Shaping a minibinder against an Lrp/AsnC family regulator

We start with a minibinder of three helices, two of which lie against an Lrp/AsnC family transcriptional regulator from Flavobacterium. Every structure and outcome here is a computed prediction, and none comes from an experiment.

The target sequence: MDKIDARILNVLQKDCTISVKDVAALVGLSYSPTYERIRHLEDLGVIKKRAAILDPYKVGIKLFAYCNITLKMQSKEHLLAFENIIIDIPEIMEITSLSGVYDYMLKIATRDIESYNDFIINKLANIPNIGQYHSNIVMSMIKNETIYPLSED

The starting binder: HRLARRRERVREILARLNGRDADAEQWGQIAISMLQYAAETGNEEIARQGEKLYEIFVARYANQ

The two are predicted to dock like this:
């Protein structure tokens, strides 16, 4: 990935609906080489997908939590079994394997605290191999960026 | 006033349980934190959600 690709990606990360012509003007290229670079970045999977970013409160999602998980058994087989169960649970937006005392951190989004409590008690707690969990309720989302800092040098 | 009384009620229940219920300890501390944050910041949404968690907590643990 060269400097020109980084400029294109910085433009598209902010607004992926900008036309190829307008991207070309912003990065100092003509239409055809700009189109070919974007196409190549898509083919390589550097641009994974294009999607709308929603305001969660305007669509009725009013609570986020980070839930730390410790499993009872941490063999590779047990880790994969746990992951296979939770990967498709829609309330779980992110699943991260961690170093340290916790095995996973889950980012969970629900309508409100009552829905979160129900999710923990009725769904998460019933998953095999959970030892401990610790919920951290988001009081305020101060910064939540989707834009990676790319060097144009 | 109301948020402070609810926080004190949660602390009284947790003291009575004396660490015997790890889930109660965790949910009680979450309720206290939300109510305190709301009192300090004036955040009405966190106040409403903290009061809802308070109701759930009291219903589940007050008579244990």
């Amino acid at each position: 990935m060269d400097k020109i690709d980084a400029r294109i990606l910085n433009v598209l990360q902010k607004d992926c609906t900008i036309s190829v012509k307008d991207v070309a003007a912003l990065v100092g290229l003509s239409y055809s080489p700009t189109y070919e670079r974007i196409r190549h970045l898509e083919d390589l999977g550097v641009i994974k997908k294009r999607a709308a970013i929603l305001d969660p409160y305007k669509v009725g999602i009013k609570l986020f939590a980070y839930c730390n998980i410790t499993l009872k058994m941490q063999s590779k087989e047990h880790l994969l079994a746990f992951e296979n169960i939770i990967i498709d649970i829609p309330e779980i937006m992110e699943i991260t394997s961690l170093s340290g005392v916790y095995d996973y951190m889950l980012k969970i989004a629900t309508r409100d605290i009552e829905s979160y409590n129900d999710f923990i008690i009725n769904k998460l707690a019933n998953i095999p191999n959970i030892g401990q969990y610790h919920s951290n309720i988001v009081m305020s989302m101060i910064k939540n960026e989707t834009i990676y800092p790319l060097s144009e040098d | 006033h109301r948020l402070a009384r609810r926080r004190e009620r949660v602390r009284e229940i947790l003291a009575r349980l004396n660490g015997r219920d790890a889930d109660a300890e965790q949910w009680g501390q979450i309720a206290i934190s939300m109510l305190q944050y709301a009192a300090e910041t004036g955040n009405e949404e966190i106040a409403r959600q903290g009061e809802k968690l308070y109701e759930i907590f009291v219903a589940r643990y007050a008579n244990q």

On binder helix 2, D23 and Q26 hydrogen bond to the target strand around Y133 and S135, W27 rests on the target helix at Y116, N117 and I120, and M34 and Y37 meet target M139. Binder helix 3 lies along target I113, E114 and N117. Mutations are always in the binder, while residues numbered above 100 always belong to the target. Our starting design is the current lead until something outranks it.

Trial 1 makes I13T, A22E and Q26N. Only Q26 has a regular contact, bonding to the backbone of target Y133 and S135. The variant ranks worse. N26 just grazes Y133, E22 grazes Q132, and D23 loses its bond to Y133. The loosened hold on the strand may be the cost, though we cannot assign it to one mutation.

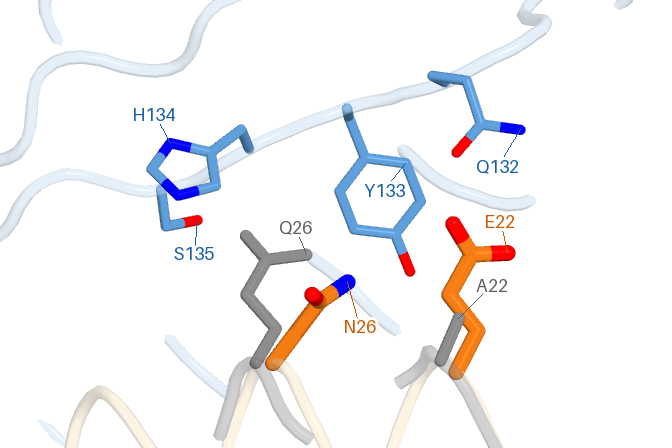
Q26N and A22E beside target Q132 to S135, with old side chains gray, new ones orange and target residues blue. The close-ups each come from a single predicted structure, whose polar contacts are dashed; only those that persist from model to model count as bonds in the text.

Trial 2 exchanges hydrophobic residues with M34L, I46V and L53M. M34 touches target I137 and M139, I46 touches M139, and L53 touches I113. This too ranks worse. L34 loses I137, which binder I30 picks up, while V46 and M53 keep their partners. Perhaps flexible methionine spans I137 and M139 better than branched leucine.

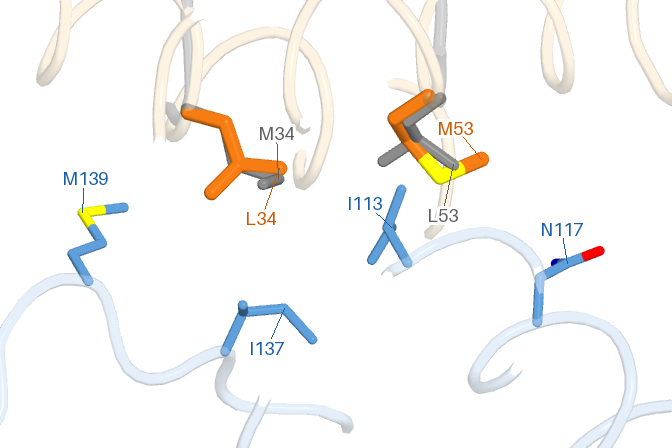
M34L and L53M with target I113, N117, I137 and M139.

Trial 3 brings Y37K, K52I and I56H. Y37 leans on target M139, K52 touches I113 and forms a salt bridge with E114, and I56 also meets E114. The result ranks far worse, and the binder has no reliable placement. Trading nonpolar surface for polar groups at 37 and 56 is a plausible cause.

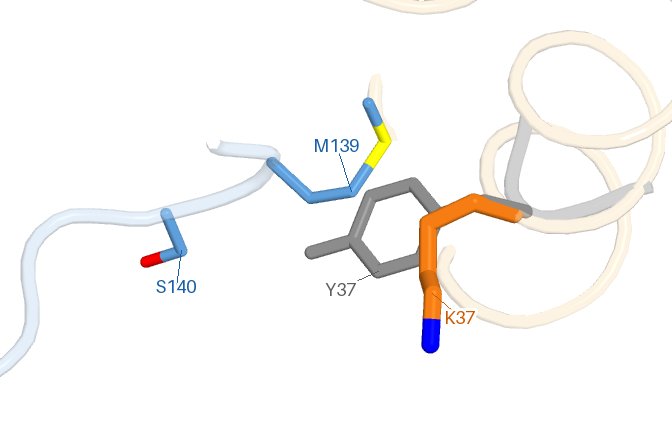
Y37K near target M139 and S140.

Trial 4 tries A39L, N43D and L53A. A39 is off the interface, N43 brushes target M139, and L53 sits against I113. The ranking is about the same, so the current lead stays. A53 hardly reaches I113, but binder W27 now does, letting go of I120, and I56 shifts from E114 to N117. Leucine at 53 seems dispensable when a neighbour can cover I113.

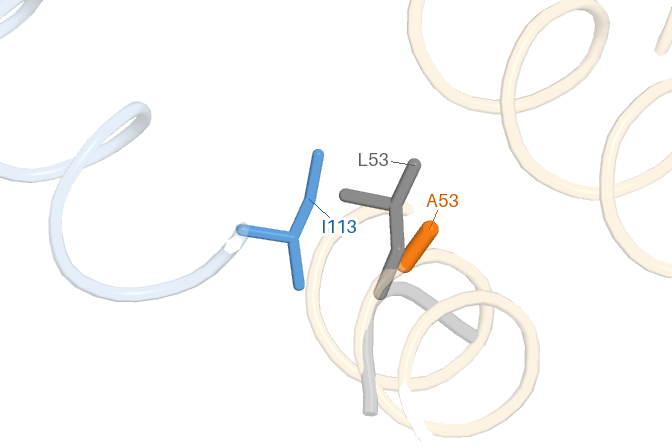
L53A beside target I113.

Trial 5 combines D23K, E45G and R60N. D23 hydrogen bonds to target Y133, E45 skims target K62, and R60 bonds to N117. The design ranks worse. Both hydrogen bonds go, as does the one from Q26 to S135. Lysine cannot accept a hydrogen bond as a carboxylate does, asparagine is probably too short, and glycine tends to weaken helices.

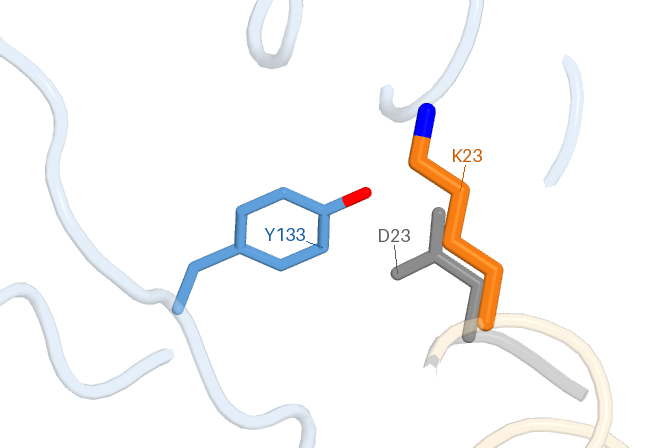
D23K beside target Y133.

In trial 6 we have D23E, E45R and L53E, at the positions facing target Y133, K62 and I113 respectively. It ranks far worse, with no dependable binding pose. Likely problems are a charge pressed against hydrophobic I113 and an arginine next to the target's positive K62.

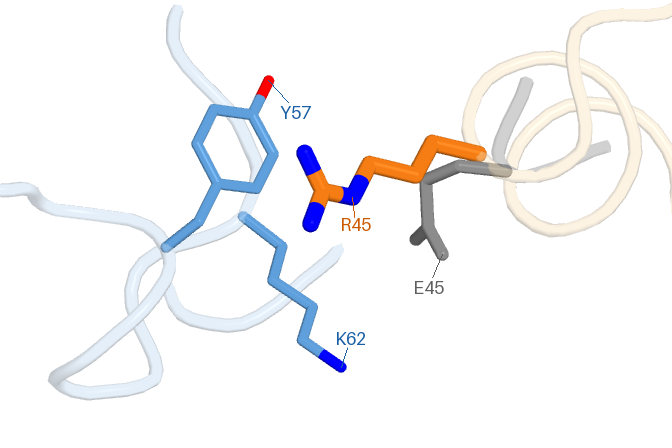
E45R, laid onto the earlier design's pose, near target Y57 and K62.

Trial 7 makes D23Q, W27Y and Y37H. D23 bonds to target Y133, W27 spreads over Y116, N117 and I120, and Y37 contacts M139. We get a design that ranks worse. Y27 hydrogen bonds to N117 but gives up Y116 and I120, Q23 only brushes I120 and Y133, and H37 still reaches M139. The new bond probably cannot repay the loss of tryptophan's broad face.

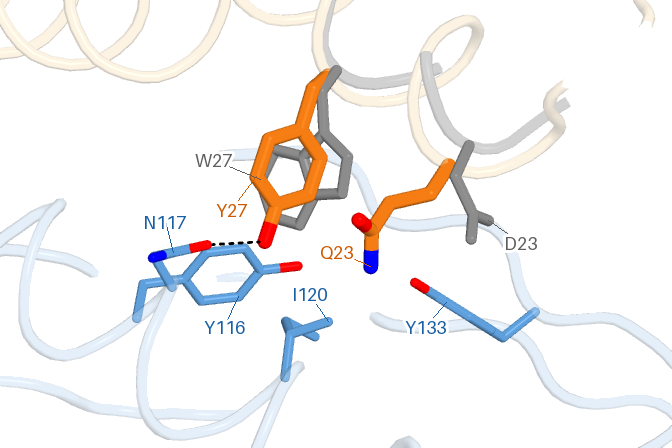
W27Y and D23Q with target Y116, N117, I120 and Y133.

Trial 8 pairs D23E with Q49S and L53F. D23 engages target Y133 and L53 engages I113, while Q49 bonds to the backbone of target K62 and I113 and lies against D112. The variant ranks far worse, and its position on the target is uncertain. Serine is probably too short to bridge those backbones, and phenylalanine may crowd I113.

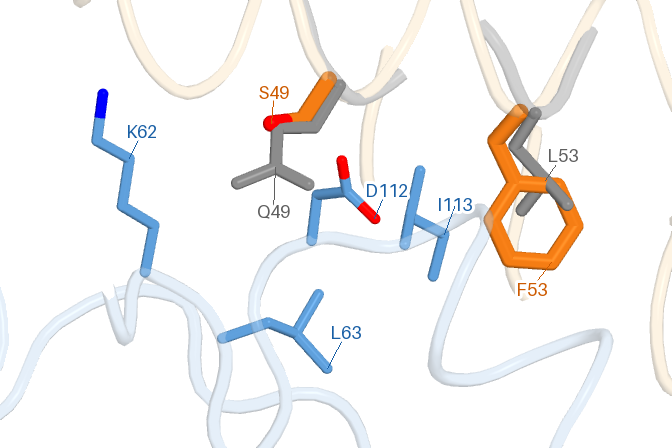
Q49S and L53F, laid onto the earlier design's pose, with target K62, L63, D112 and I113.

Trial 9 introduces Q26N, Q29E and K52A. Q26 bonds to the target strand's backbone, Q29 has no regular partner, and K52 touches I113 and pairs with E114. This one ranks better and becomes the current lead. N26 hydrogen bonds to H134 and the S135 backbone, E29 grazes H134, and I30 meets I137. A52 still touches E114 without a salt bridge, though D23 loses its Y133 bond, M34 loses I137 and I46 loses M139. A new fit along the strand may explain the gain, but Q26N was also in trial 1, so its value appears to depend on its company.

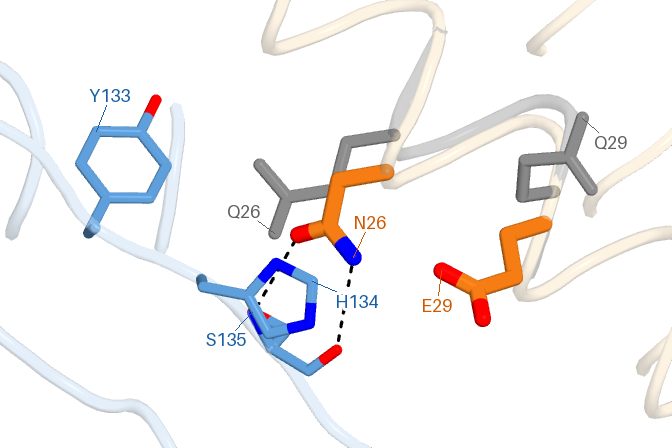
Q26N and Q29E with target Y133, H134 and S135.

Trial 10 adds R20K, D23E and L53A. R20 sits in a loop off the interface, D23 now only skims target Y133, and L53 contacts I113. Again the design ranks better, and all three mutations enter the current lead. E23 both bonds to Y133 and lies against it, W27 moves from I120 to I113, and M34 regains I137. Glutamate's extra reach plausibly helps, which suggests that the accompanying mutations caused the trouble in trials 6 and 8.

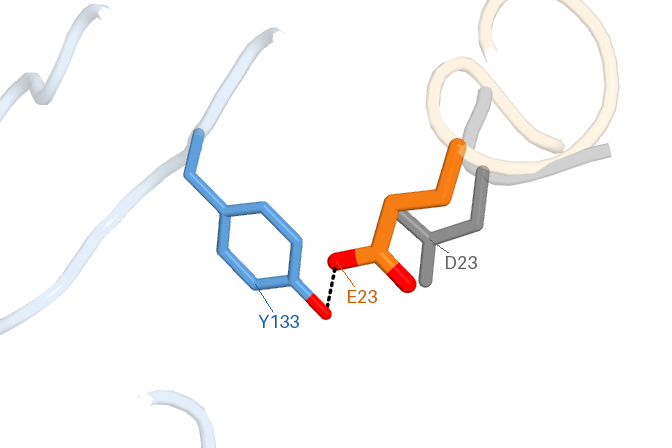
D23E beside target Y133.

Trial 11 tests E23D, E25Q and I30F. E23 holds target Y133, E25 has no partner, and I30 rests on I137. It ranks far worse. D23 keeps the hydrogen bond but not the snug contact, while F30 reaches Y116 and S135 as well as I137. The ring may be too bulky here, and wider contact need not mean better fit.

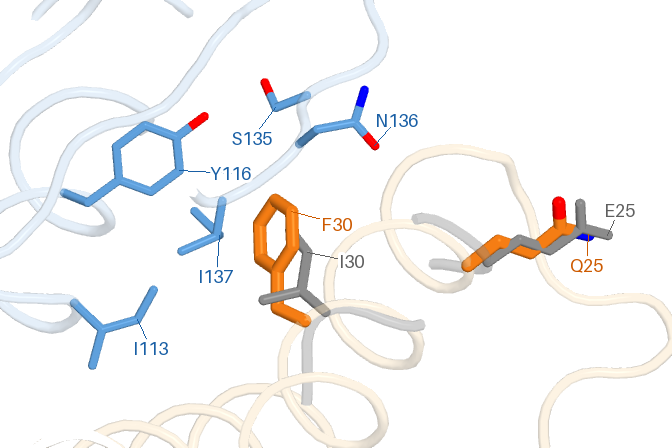
I30F and E25Q with target I113, Y116, S135 and I137.

Trial 12 changes R2E and R9M in helix 1 and F57Y in helix 3, none at a position in regular contact with the target. The design ranks far worse. The new residues stay off the target, yet binder R48 loses a salt bridge it has formed with D112, and Q49 loses its bond to target K62. The effect looks indirect, and the contacts do not reveal its origin.

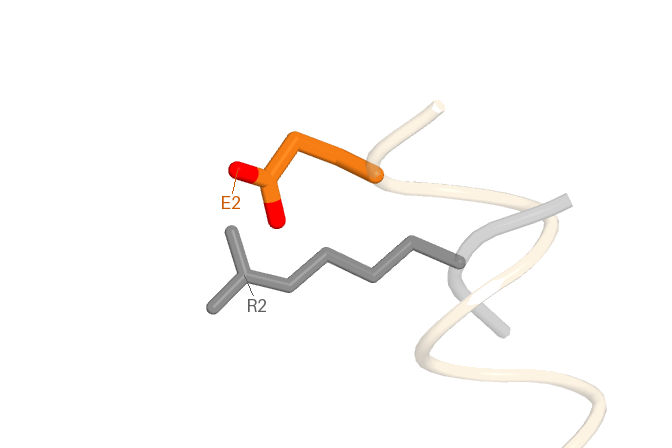
R2E, with the old binder laid onto the new pose and no target residue close enough to draw.

Trial 13 makes A22F, R48E and R60Y. A22 has no partner, R48 forms salt bridges with target D112 and E114, and R60 bonds to N117. Far worse is how this one ranks. F22 settles against Q132 and Y133, but E48 and Y60 both disengage, Q49 loses target K62 and D112, and M34 loses M139. An acid facing an acidic patch is probably repelled.

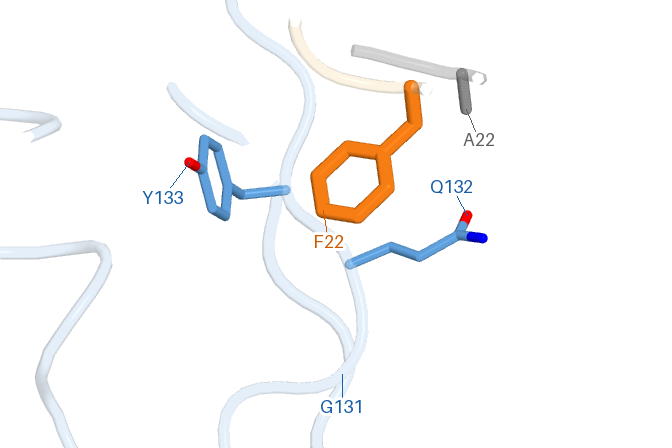
A22F beside target G131, Q132 and Y133.

Trial 14 uses E29L, I30V and A52K. E29 grazes target H134, I30 touches I137, and A52 touches E114. This also ranks far worse. L29 leaves H134, V30 keeps I137, and K52 recovers its salt bridge with E114, but R48 loses its salt bridges and R60 its bond to N117. Lysine may compete with R48 for the acidic patch.

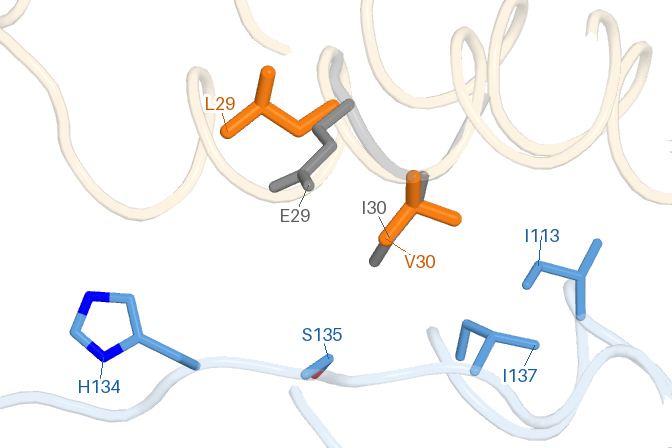
I30V and E29L with target I113, H134, S135 and I137.

Trial 15 applies E23H, N26Y and E29L along the target strand, where E23 holds Y133, N26 holds H134 and S135, and E29 skims H134. The variant ranks far worse. H23 keeps Y133 and Y26 bonds to Y116 and S135, but H134 is abandoned, along with the S135 backbone bond. R48 also loses D112, and A52 loses E114. A large ring at 26 may shift the whole binder.

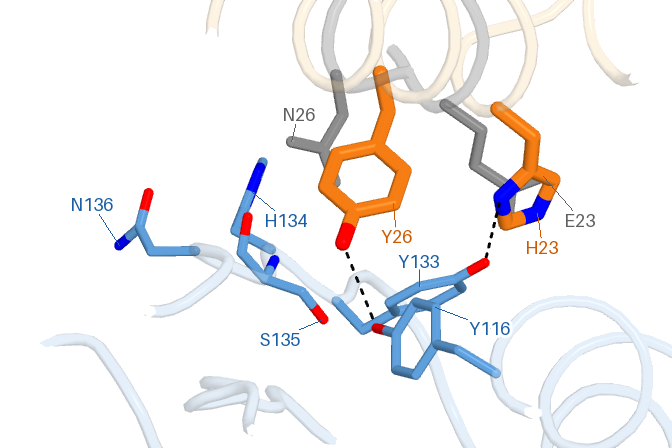
N26Y and E23H with target Y116, Y133, H134 and S135.

Trial 16 makes Y37I, E45A and I56Q, whose old side chains lie against target M139, K62 and N117 respectively. It ranks far worse, and no trustworthy pose emerges. As in trial 3, the ring at 37 and the isoleucine at 56 go together, so either or both may matter.

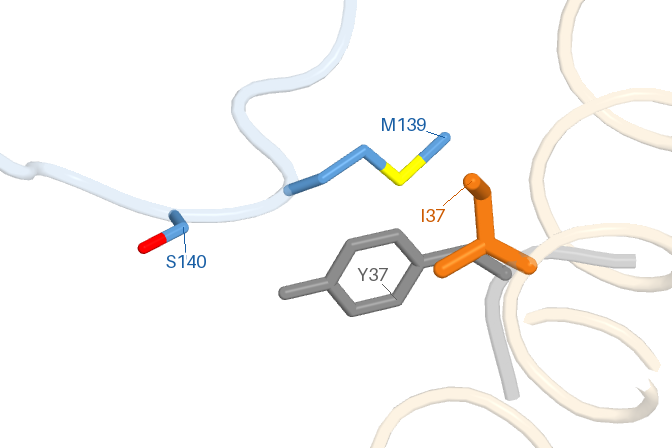
Y37I, laid onto the earlier design's pose, near target M139 and S140.

Trial 17 changes H1S, N18D and Y61F, two in loops and one in helix 3, all without regular target contacts. The design ranks better and becomes the current lead. The new residues remain off the interface, but W27 gains a hydrogen bond to Y133. A subtle adjustment of the binder's fold is possible, though the contacts cannot say which mutation is responsible.

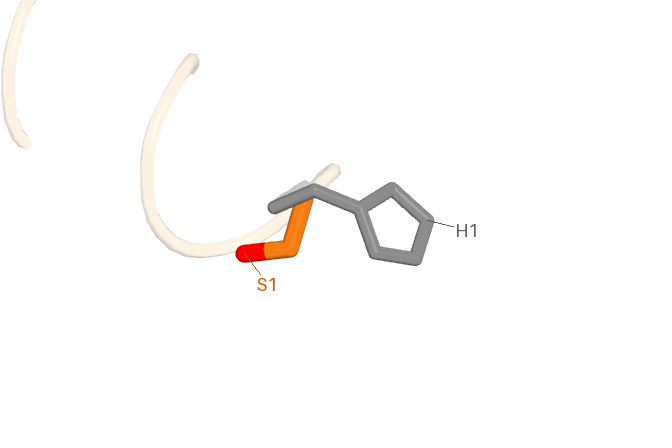
H1S, with no target residue close enough to draw.

Trial 18 tries R9M, R16S and D21S, in helix 1 and the following loop, all clear of the target. It ranks about the same, and the current lead stands. No new contacts appear. R9M seems tolerated here, which hints that R2E or F57Y mattered more in trial 12.

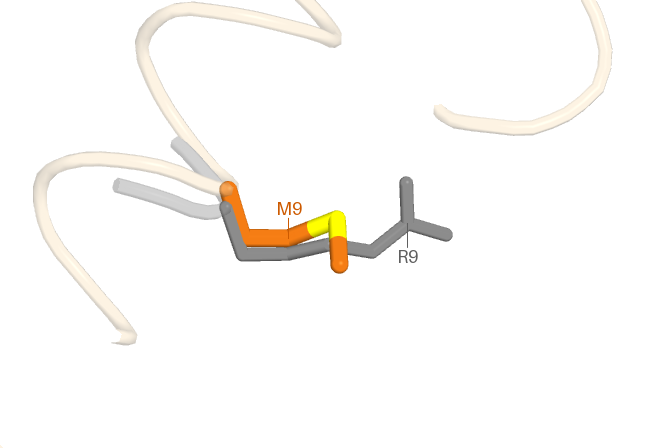
R9M, with no target residue close enough to draw.

The best design overall is that of trial 17, carrying H1S, N18D, R20K, D23E, Q26N, Q29E, K52A, L53A and Y61F. It ranks far better than the start, and its interface is predicted with confidence.

Its sequence: SRLARRRERVREILARLDGKDAEAENWGEIAISMLQYAAETGNEEIARQGEAAYEIFVARFANQ

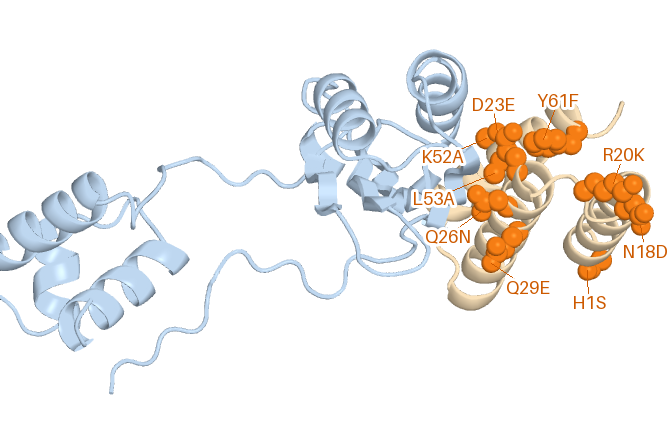
The whole final complex, with the target pale blue, the binder pale orange and side chains that differ from the start as orange spheres.

So what does this target want? Along its strand, the predictions favor a glutamate at binder position 23 reaching Y133 and a compact asparagine at 26 meeting H134 and the S135 backbone. In the middle they favor tryptophan at 27, covering I113, Y116 and N117 and bonding to Y133. The hydrophobic patch at target I137 and M139 suits binder I30, M34 and Y37.

On helix 3, the predictions favor arginine at 48 for target D112 and E114, glutamine at 49 for the backbone of target K62 and I113, isoleucine at 56 against I113 and N117, and arginine at 60 for N117 and I121. Alanine suffices at 52 and 53. They lean against bulky rings at 26, 30 and 53, acids at 48 and 53, and losing the ring at 37. Because these mutations came in groups, each preference is an inference, and even positions away from the interface can move the predicted ranking.